The target, an enoyl reductase (ER) domain-containing protein from Malassezia: MSTQLPPKMNALIVEGLGKLAFKQTETPKLDDHSVILRVHDNALNPTDWKHLDFFGKVGTTLGSDFVGTIVAKGAKAGTDIQVGDRVAGLVHGGWEVGRGAFAEYIKTYPESLTRAPPSLKDEDLAGIGVGGYTAYFGLFHPMHLELPAPPADLRGLGPIDQSKKLLVWSGATSVGQFVIQFARAAGIHVIATASPKNHAFLKELGAAETYDYSDAATPDRISAAHPDLTHAFDTFSEKGSQESCARALSKTQPSKLVMILPVDKDLTTVNNKVQSSFFLLDAIHGKAIALFGRSFSQEDAESYYKFLLNFTKNDIFTHLLGAGLVKPNRPSLQKGGLDSIPEGLDLLRKGQVSGKKLIYAIQ

The starting design, an 83-residue minibinder: MEEEYQKIFNEFFEKGEFEEAFLTLKEFFFHGYLIGKNLIDKLSDYFSPETVEKAKEKLHKITMGLAEIANELRDEEIEKAKQ

The two are predicted to dock like this:
Amino acid sequence: MSTQLPPKMNALIVEGLGKLAFKQTETPKLDDHSVILRVHDNALNPTDWKHLDFFGKVGTTLGSDFVGTIVAKGAKAGTDIQVGDRVAGLVHGGWEVGRGAFAEYIKTYPESLTRAPPSLKDEDLAGIGVGGYTAYFGLFHPMHLELPAPPADLRGLGPIDQSKKLLVWSGATSVGQFVIQFARAAGIHVIATASPKNHAFLKELGAAETYDYSDAATPDRISAAHPDLTHAFDTFSEKGSQESCARALSKTQPSKLVMILPVDKDLTTVNNKVQSSFFLLDAIHGKAIALFGRSFSQEDAESYYKFLLNFTKNDIFTHLLGAGLVKPNRPSLQKGGLDSIPEGLDLLRKGQVSGKKLIYAIQ
Amino acid sequence: MEEEYQKIFNEFFEKGEFEEAFLTLKEFFFHGYLIGKNLIDKLSDYFSPETVEKAKEKLHKITMGLAEIANELRDEEIEKAKQ
């Protein structure tokens, strides 16, 4: 018995820079290597409004994060994902017609997908895509921090190796919460910054130490307390945080800083031992890209793609979530559905969302 | 003379270099936006939060306008090549 998809669906379509329309569009067509899923929930990310405002390609569907159920599968899509599977992940909305997440149906590929653990609800899983994948790539990929990843079959949190230290700047962000928990699962001593009201929460997530990022002395206090600190993840990458991370890192040993936005000044003027990189989310599916005078080579893209395959096909995130070793961001289920998402994007654009992941129920 | 321009443009367009050039220009504007935002944030040592946020809103609007101009120039060149 074949599943019938409607010929048209509701979606959020880009109609110009900063211009988004709720309207009917053609339901994506399956190809031999793809799957189609019915969207249950979407989560919002800053990249959604940034892409809309500065890069939005007319006719494309916007959106990144989703949770849903597989309803169709191509003949060559492999055996890892089956019709009826509940899945979460991300797509790169705004680049290709019919490929964005803010829609009733999504066409994507099995290598993009995290299988949903049965113990977690849709609203808990809708936001794991951008935040979770960014955290995992930044921590463990050879182009970035290259820290040792936790075992794929980890059953419980082991002891902290005090010789492995990581600074997480702005640990309460969506990405930051995943970074702390992945790093703790890997046995890393995590030093996190956040506003004081969040310090107890971050320690619950696995931070060994917390500092107030609003205290101008914080980078120097961290450096004095941890002169051997050689790894930092800047999960905010704005308002001087890149410089603050560079100041906190060792000035005598080679050190690594991964960021989520391009470098905003010459960090060698602050710390000439720091090697910085930024994680380019748009590249995780293995396409070469040039960005800001730096080429992301085909070899780099293939390295990202192999890393993605290991992460998804071996159920690494599914296991950590299902075992309770990594917890999703706190959902904030919004009123309304797909047509209410633009209002949530405005809240993000204005910086009016704190400590929550905005979730919209679609189906 | 116009026919030679149209042939050169069509070759450039068919190789994808034309589209890539305009994407690169928009990426340049976006990087400038990020740098400008961070510089405006340093003004928070001297100005009210309201003033800083208004400046960032204006920077955001200017950057969108630059991206729109890039799109308009792209569309105009495509129309010229069709004529």

The site includes a helical stretch of the target bearing D53, F54 and F55, and loops offering greasy L261, L291 and F292 alongside charged E238, K239 and D264. The binder meets it with its second and third helices. Nothing here is measured in a lab: structures and outcomes alike are computed. Each step edits the incumbent, the best design so far.

Step 1. Do N38S and A67L improve complementarity with the target?

Result: No, predicted binding worsens. On helix 2, the binder's N38 hydrogen-bonds to the target's D264 and K239 backbone, whereas the shorter serine only grazes D264. On helix 3, L67 settles against target F54, but binder K26 and L34 lose their hold on target F55 and L261. The losses probably outweigh the gain, and the starting design stays.

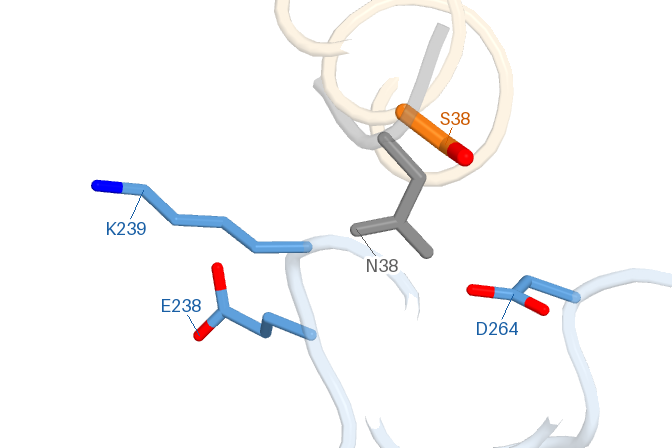
N38S near target E238, K239 and D264, with the old side chain gray, the new one orange and target residues blue. Here and below, any dashes link polar atoms that lie close in one sampled model; the text counts only contacts that most of the models share.

Step 2. Is the L23V, H60N, M64P variant a stronger binder than the incumbent, or a weaker one?

Result: Neither; it is predicted to bind about equally. V23 keeps target W95 but loses F55, N60 gives up the histidine's hydrogen bond to target D53 and its packing, and P64 retains only F54. Binder N38 also loses its hydrogen bonds. Meanwhile binder Y5 engages target F292 and G293, which may compensate. The edits are not kept.

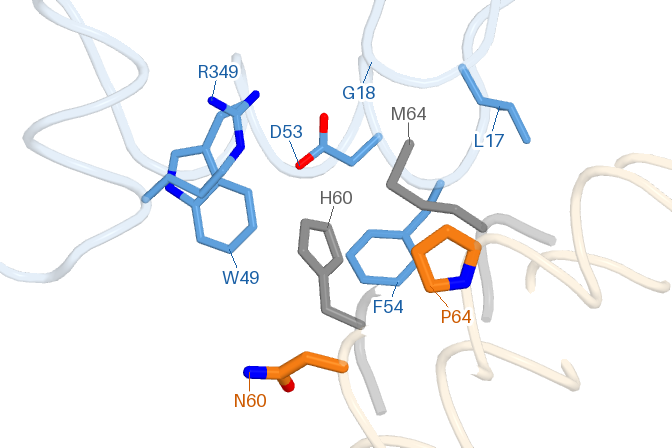
M64P and H60N with target L17, G18, W49, D53, F54 and R349.

Step 3. What do L34F and K37Y do to affinity?

Result: They sharply reduce predicted affinity and are dropped. In the incumbent, L34 rests on target L261 and K37 forms a salt bridge with target E238. The variant cannot be placed reliably, so its contacts are unknown. Tyrosine cannot supply lysine's charge, and the new rings may crowd these loops.

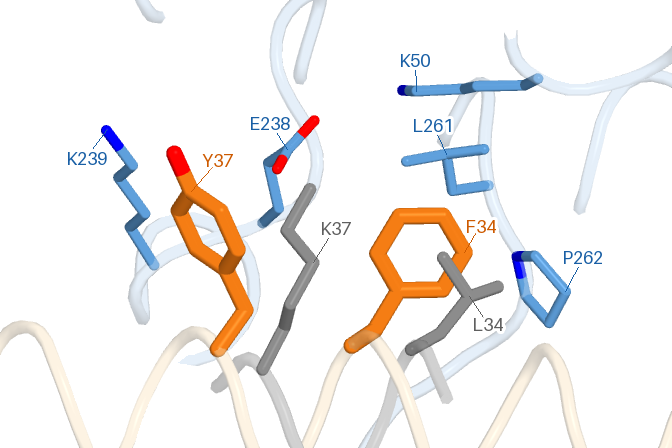
L34F and K37Y with target K50, E238, K239, L261 and P262.

Step 4. How should the E27K, K37R, A67D variant rank against the incumbent?

Result: Far below it in predicted binding, so the incumbent stands. Binder E27 lies against target L291 and F292, K37 pairs with E238, and A67 skims L17 and F54. No dependable bound arrangement emerges for the variant. Arginine preserves the positive charge, so suspicion falls more on the charge reversal at 27 or an aspartate beside greasy residues, though no edit is tested alone.

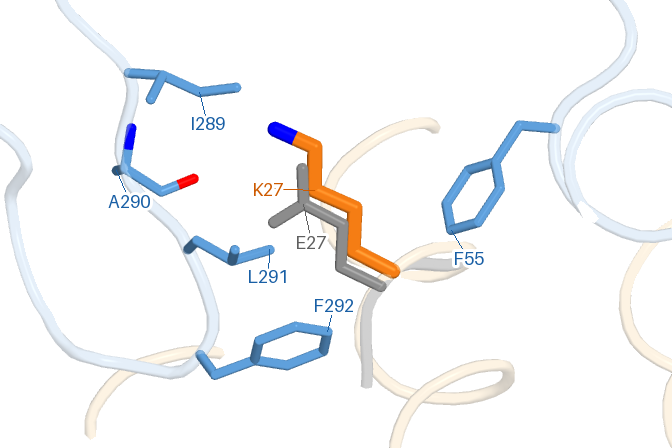
E27K, overlaid on the earlier design's pose, with target F55, I289, A290, L291 and F292.

Step 5. How would binding shift if the binder took on N38G, D41I and H60Y?

Result: It is predicted to weaken greatly, and the edits are discarded. The variant's position on the target is uncertain. Glycine removes the amide that bonds to target K239 and D264 and may loosen helix 2. Isoleucine replaces an acid lying against K239, and tyrosine puts a larger ring where histidine meets target D53. Any of these could contribute.

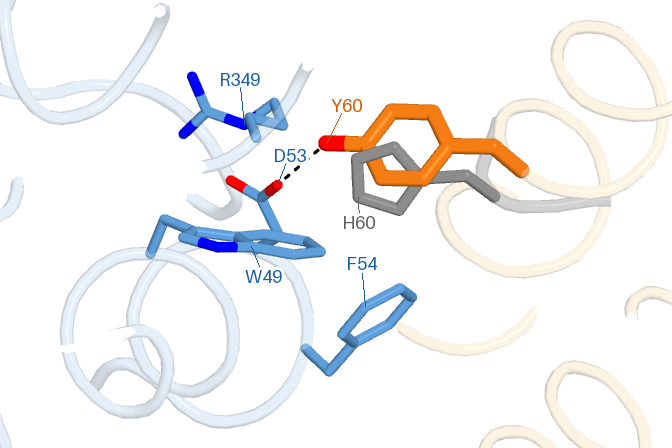
H60Y with target W49, D53, F54 and R349.

Step 6. Is the E27Q, D41Y, K56H variant better, worse or the same for binding?

Result: Better, by prediction, and it becomes the incumbent. Neutral Q27 contacts target F55 and L291, where glutamate contacts L291 and F292; shedding a charge plausibly suits this hydrophobic patch. Y41, like the aspartate, leans on target K239, while position 56 makes no lasting contact either way. Binder I35 now reaches target D264, K42 forms a salt bridge with target E243, and N38 trades its earlier hydrogen bonds for the target's G240 backbone. The credit belongs to the edits as a set.

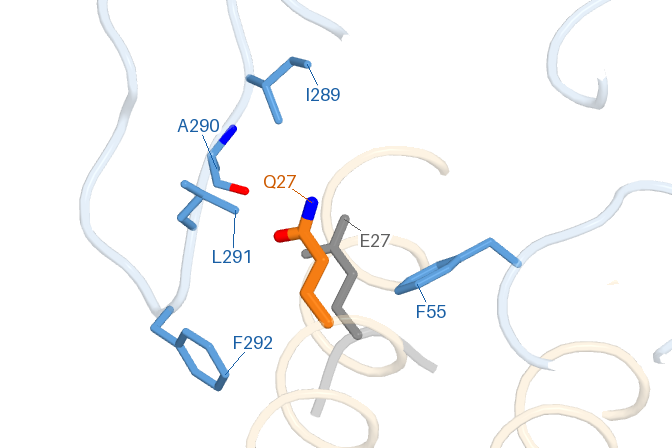
E27Q with target F55, I289, A290, L291 and F292.

Step 7. Do H31M and K37Y improve the fit to the target?

Result: No, modelled binding worsens, and neither is kept. Methionine preserves H31's packing on target P262 and F292 but loses its hydrogen bond to the V263 backbone. Y37 lies against target K239, giving up the salt bridge to E238. Extra packing, including binder F30 on target F292, apparently fails to repay these polar losses.

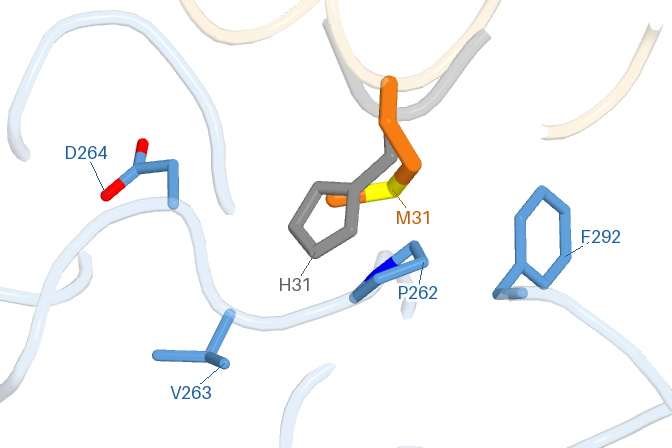
H31M with target P262, V263, D264 and F292.

Step 8. Which better describes the K26R, I35Y, E68Y variant: a stronger binder or a weaker one?

Result: A much weaker one, as computed, so the incumbent holds. Binder K26 and I35 sit against target F55 and D264, but their replacements only brush the surface. Position 68 hardly reaches target L17 before or after. Binder E20 loses target A290, although Y5 gains F292 and G293. The larger side chains seem to fit less closely, but the contacts do not fully explain so large a fall.

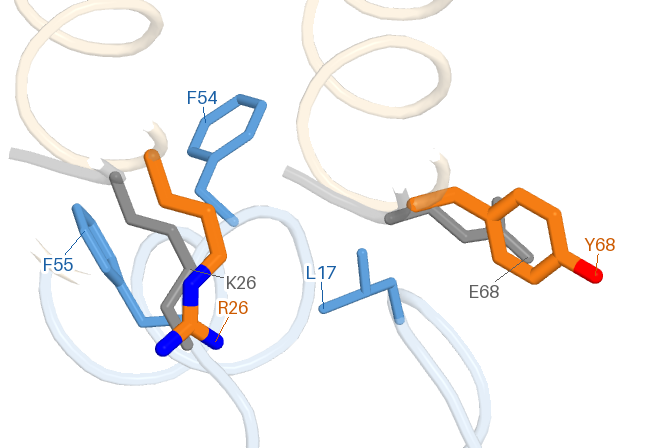
K26R and E68Y with target L17, F54 and F55.

Step 9. What happens to affinity with Y33F, N38E and Y41H?

Result: Predicted affinity falls, and the edits are set aside. F33 stays on target F54, and H41 stays on K239, adding a hydrogen bond to its backbone. E38 bonds to the backbones of both K239 and G240, but unlike asparagine it brings a negative charge near target E243 and D264. Repulsion, along with lost packing by binder E20 and I35, may outweigh the new bonds.

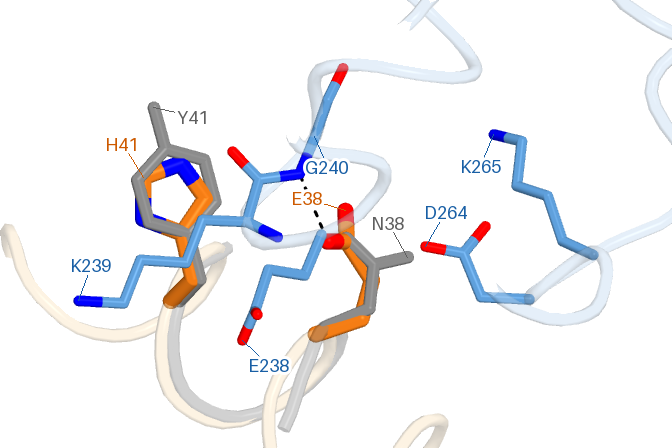
N38E and Y41H with target E238, K239, G240, D264 and K265.

Step 10. Where does the L23K, N38G, H60Y variant rank against the incumbent?

Result: Far below it in computed binding, so nothing carries forward. With no trustworthy placement, we can reason only from the old contacts. Lysine puts a charge where L23 nestles against target F55 and W95, glycine removes the side chain bonding to target G240, and tyrosine alters the contact with D53 and F54. N38G and H60Y also appear together in step 5, which makes that pair suspect.

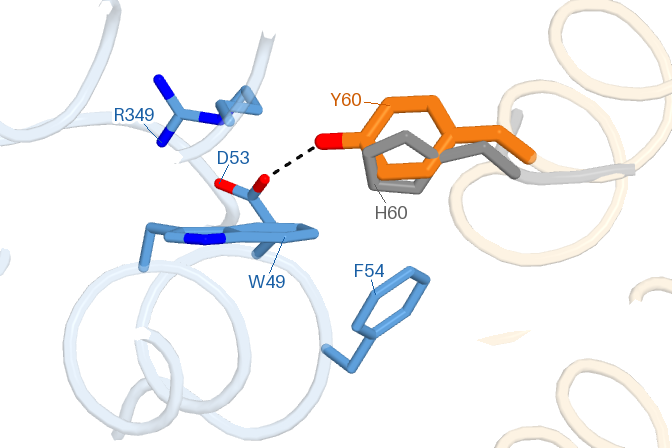
H60Y beside target W49, D53, F54 and R349.

Step 11. How would binding shift with M1Y and Q27F?

Result: It is expected to strengthen greatly, giving a new incumbent. M1 has no stable contact, whereas Y1 lies on target V263 and hydrogen-bonds to the D266 backbone. F27 keeps glutamine's partners, F55 and L291, and adds W95 and F292, placing a ring among the target's rings. Binder Y5 also engages target F292 and G293. Either edit, or both, could drive the gain.

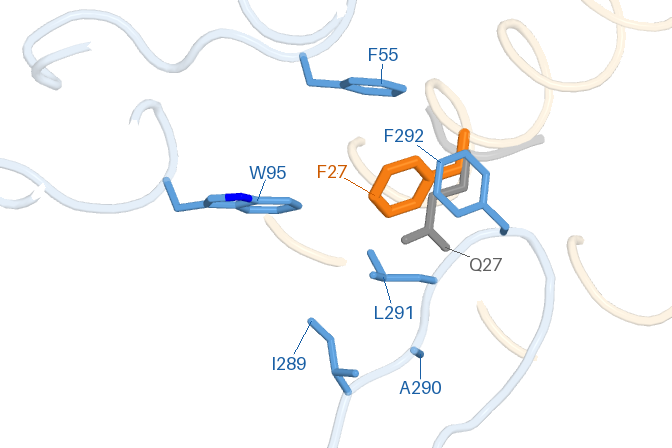
Q27F with target F55, W95, I289, A290, L291 and F292.

Step 12. Is the F27Q, V52I, A67M variant better than the incumbent, worse or the same?

Result: Better in predicted binding, and all three edits are kept. Q27 gives up target W95 and L291 but retains F55 and F292 and hydrogen-bonds to the F292 backbone, so a ring here appears dispensable. M67 lies against target F54, which alanine scarcely reaches, and position 52 stays off the interface. The new hydrogen bond and the methionine may both help, although leucine at 67 also reaches F54 in step 1 without a net gain.

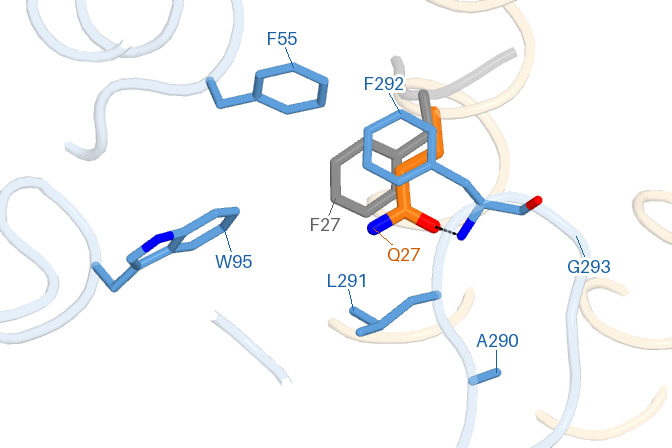
F27Q with target F55, W95, A290, L291, F292 and G293.

Step 13. Do Q27I and H60Y improve complementarity at the interface?

Result: No, predicted binding worsens, and the incumbent remains. I27 touches target F55, L291 and F292 but cannot make glutamine's hydrogen bond. Y60 keeps histidine's contacts with target W49, D53 and F54, hydrogen bond included. The lost bond at 27 is a plausible cause, yet every variant carrying H60Y fares worse, so that edit is not cleared.

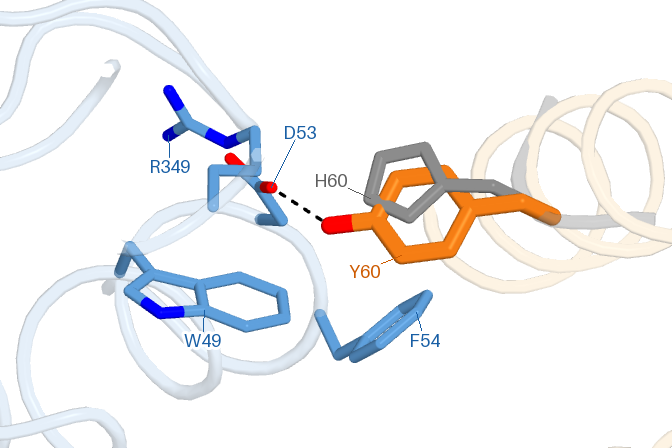
H60Y among target W49, D53, F54 and R349.

The best design overall comes from step 12, carries M1Y, E27Q, D41Y, V52I, K56H and A67M, and is predicted to bind far better than the start: YEEEYQKIFNEFFEKGEFEEAFLTLKQFFFHGYLIGKNLIYKLSDYFSPETIEKAHEKLHKITMGLMEIANELRDEEIEKAKQ

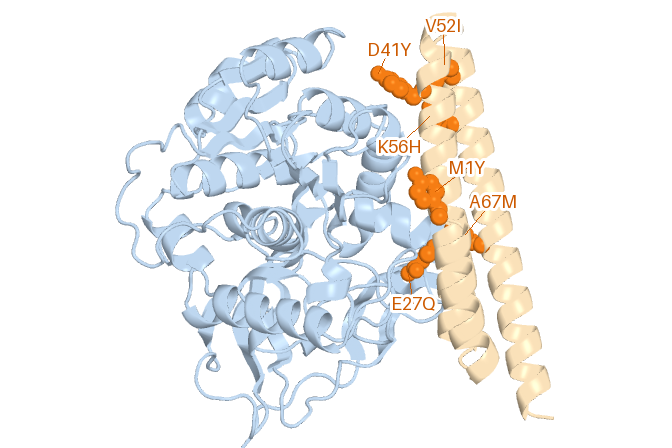
The final complex, with the target pale blue, the binder pale orange and side chains that differ from the start as orange spheres.

What, then, does this target want? The predictions favor hydrophobic cover over its F54 and F55, supplied by binder L23, F30, Y33, M64 and M67, with H60 bonding to neighboring target D53. At binder position 27 they favor an uncharged side chain that either packs broadly, like phenylalanine, or bonds to the target's F292 backbone, like glutamine. Binder Y5 and I8 hold that same loop.

Along the charged loops, they favor matched polar partners: binder K37 and K42 for target E238 and E243, and binder H31 and N38 for the target's V263 and G240 backbones, with Y41 resting on K239. They argue against replacing K37 or N38, placing an acid near target E243 and D264, adding charge to the aromatic patch, and putting bulkier rings at binder positions 34, 35 or 60. Because the edits come in groups, each of these preferences remains an inference.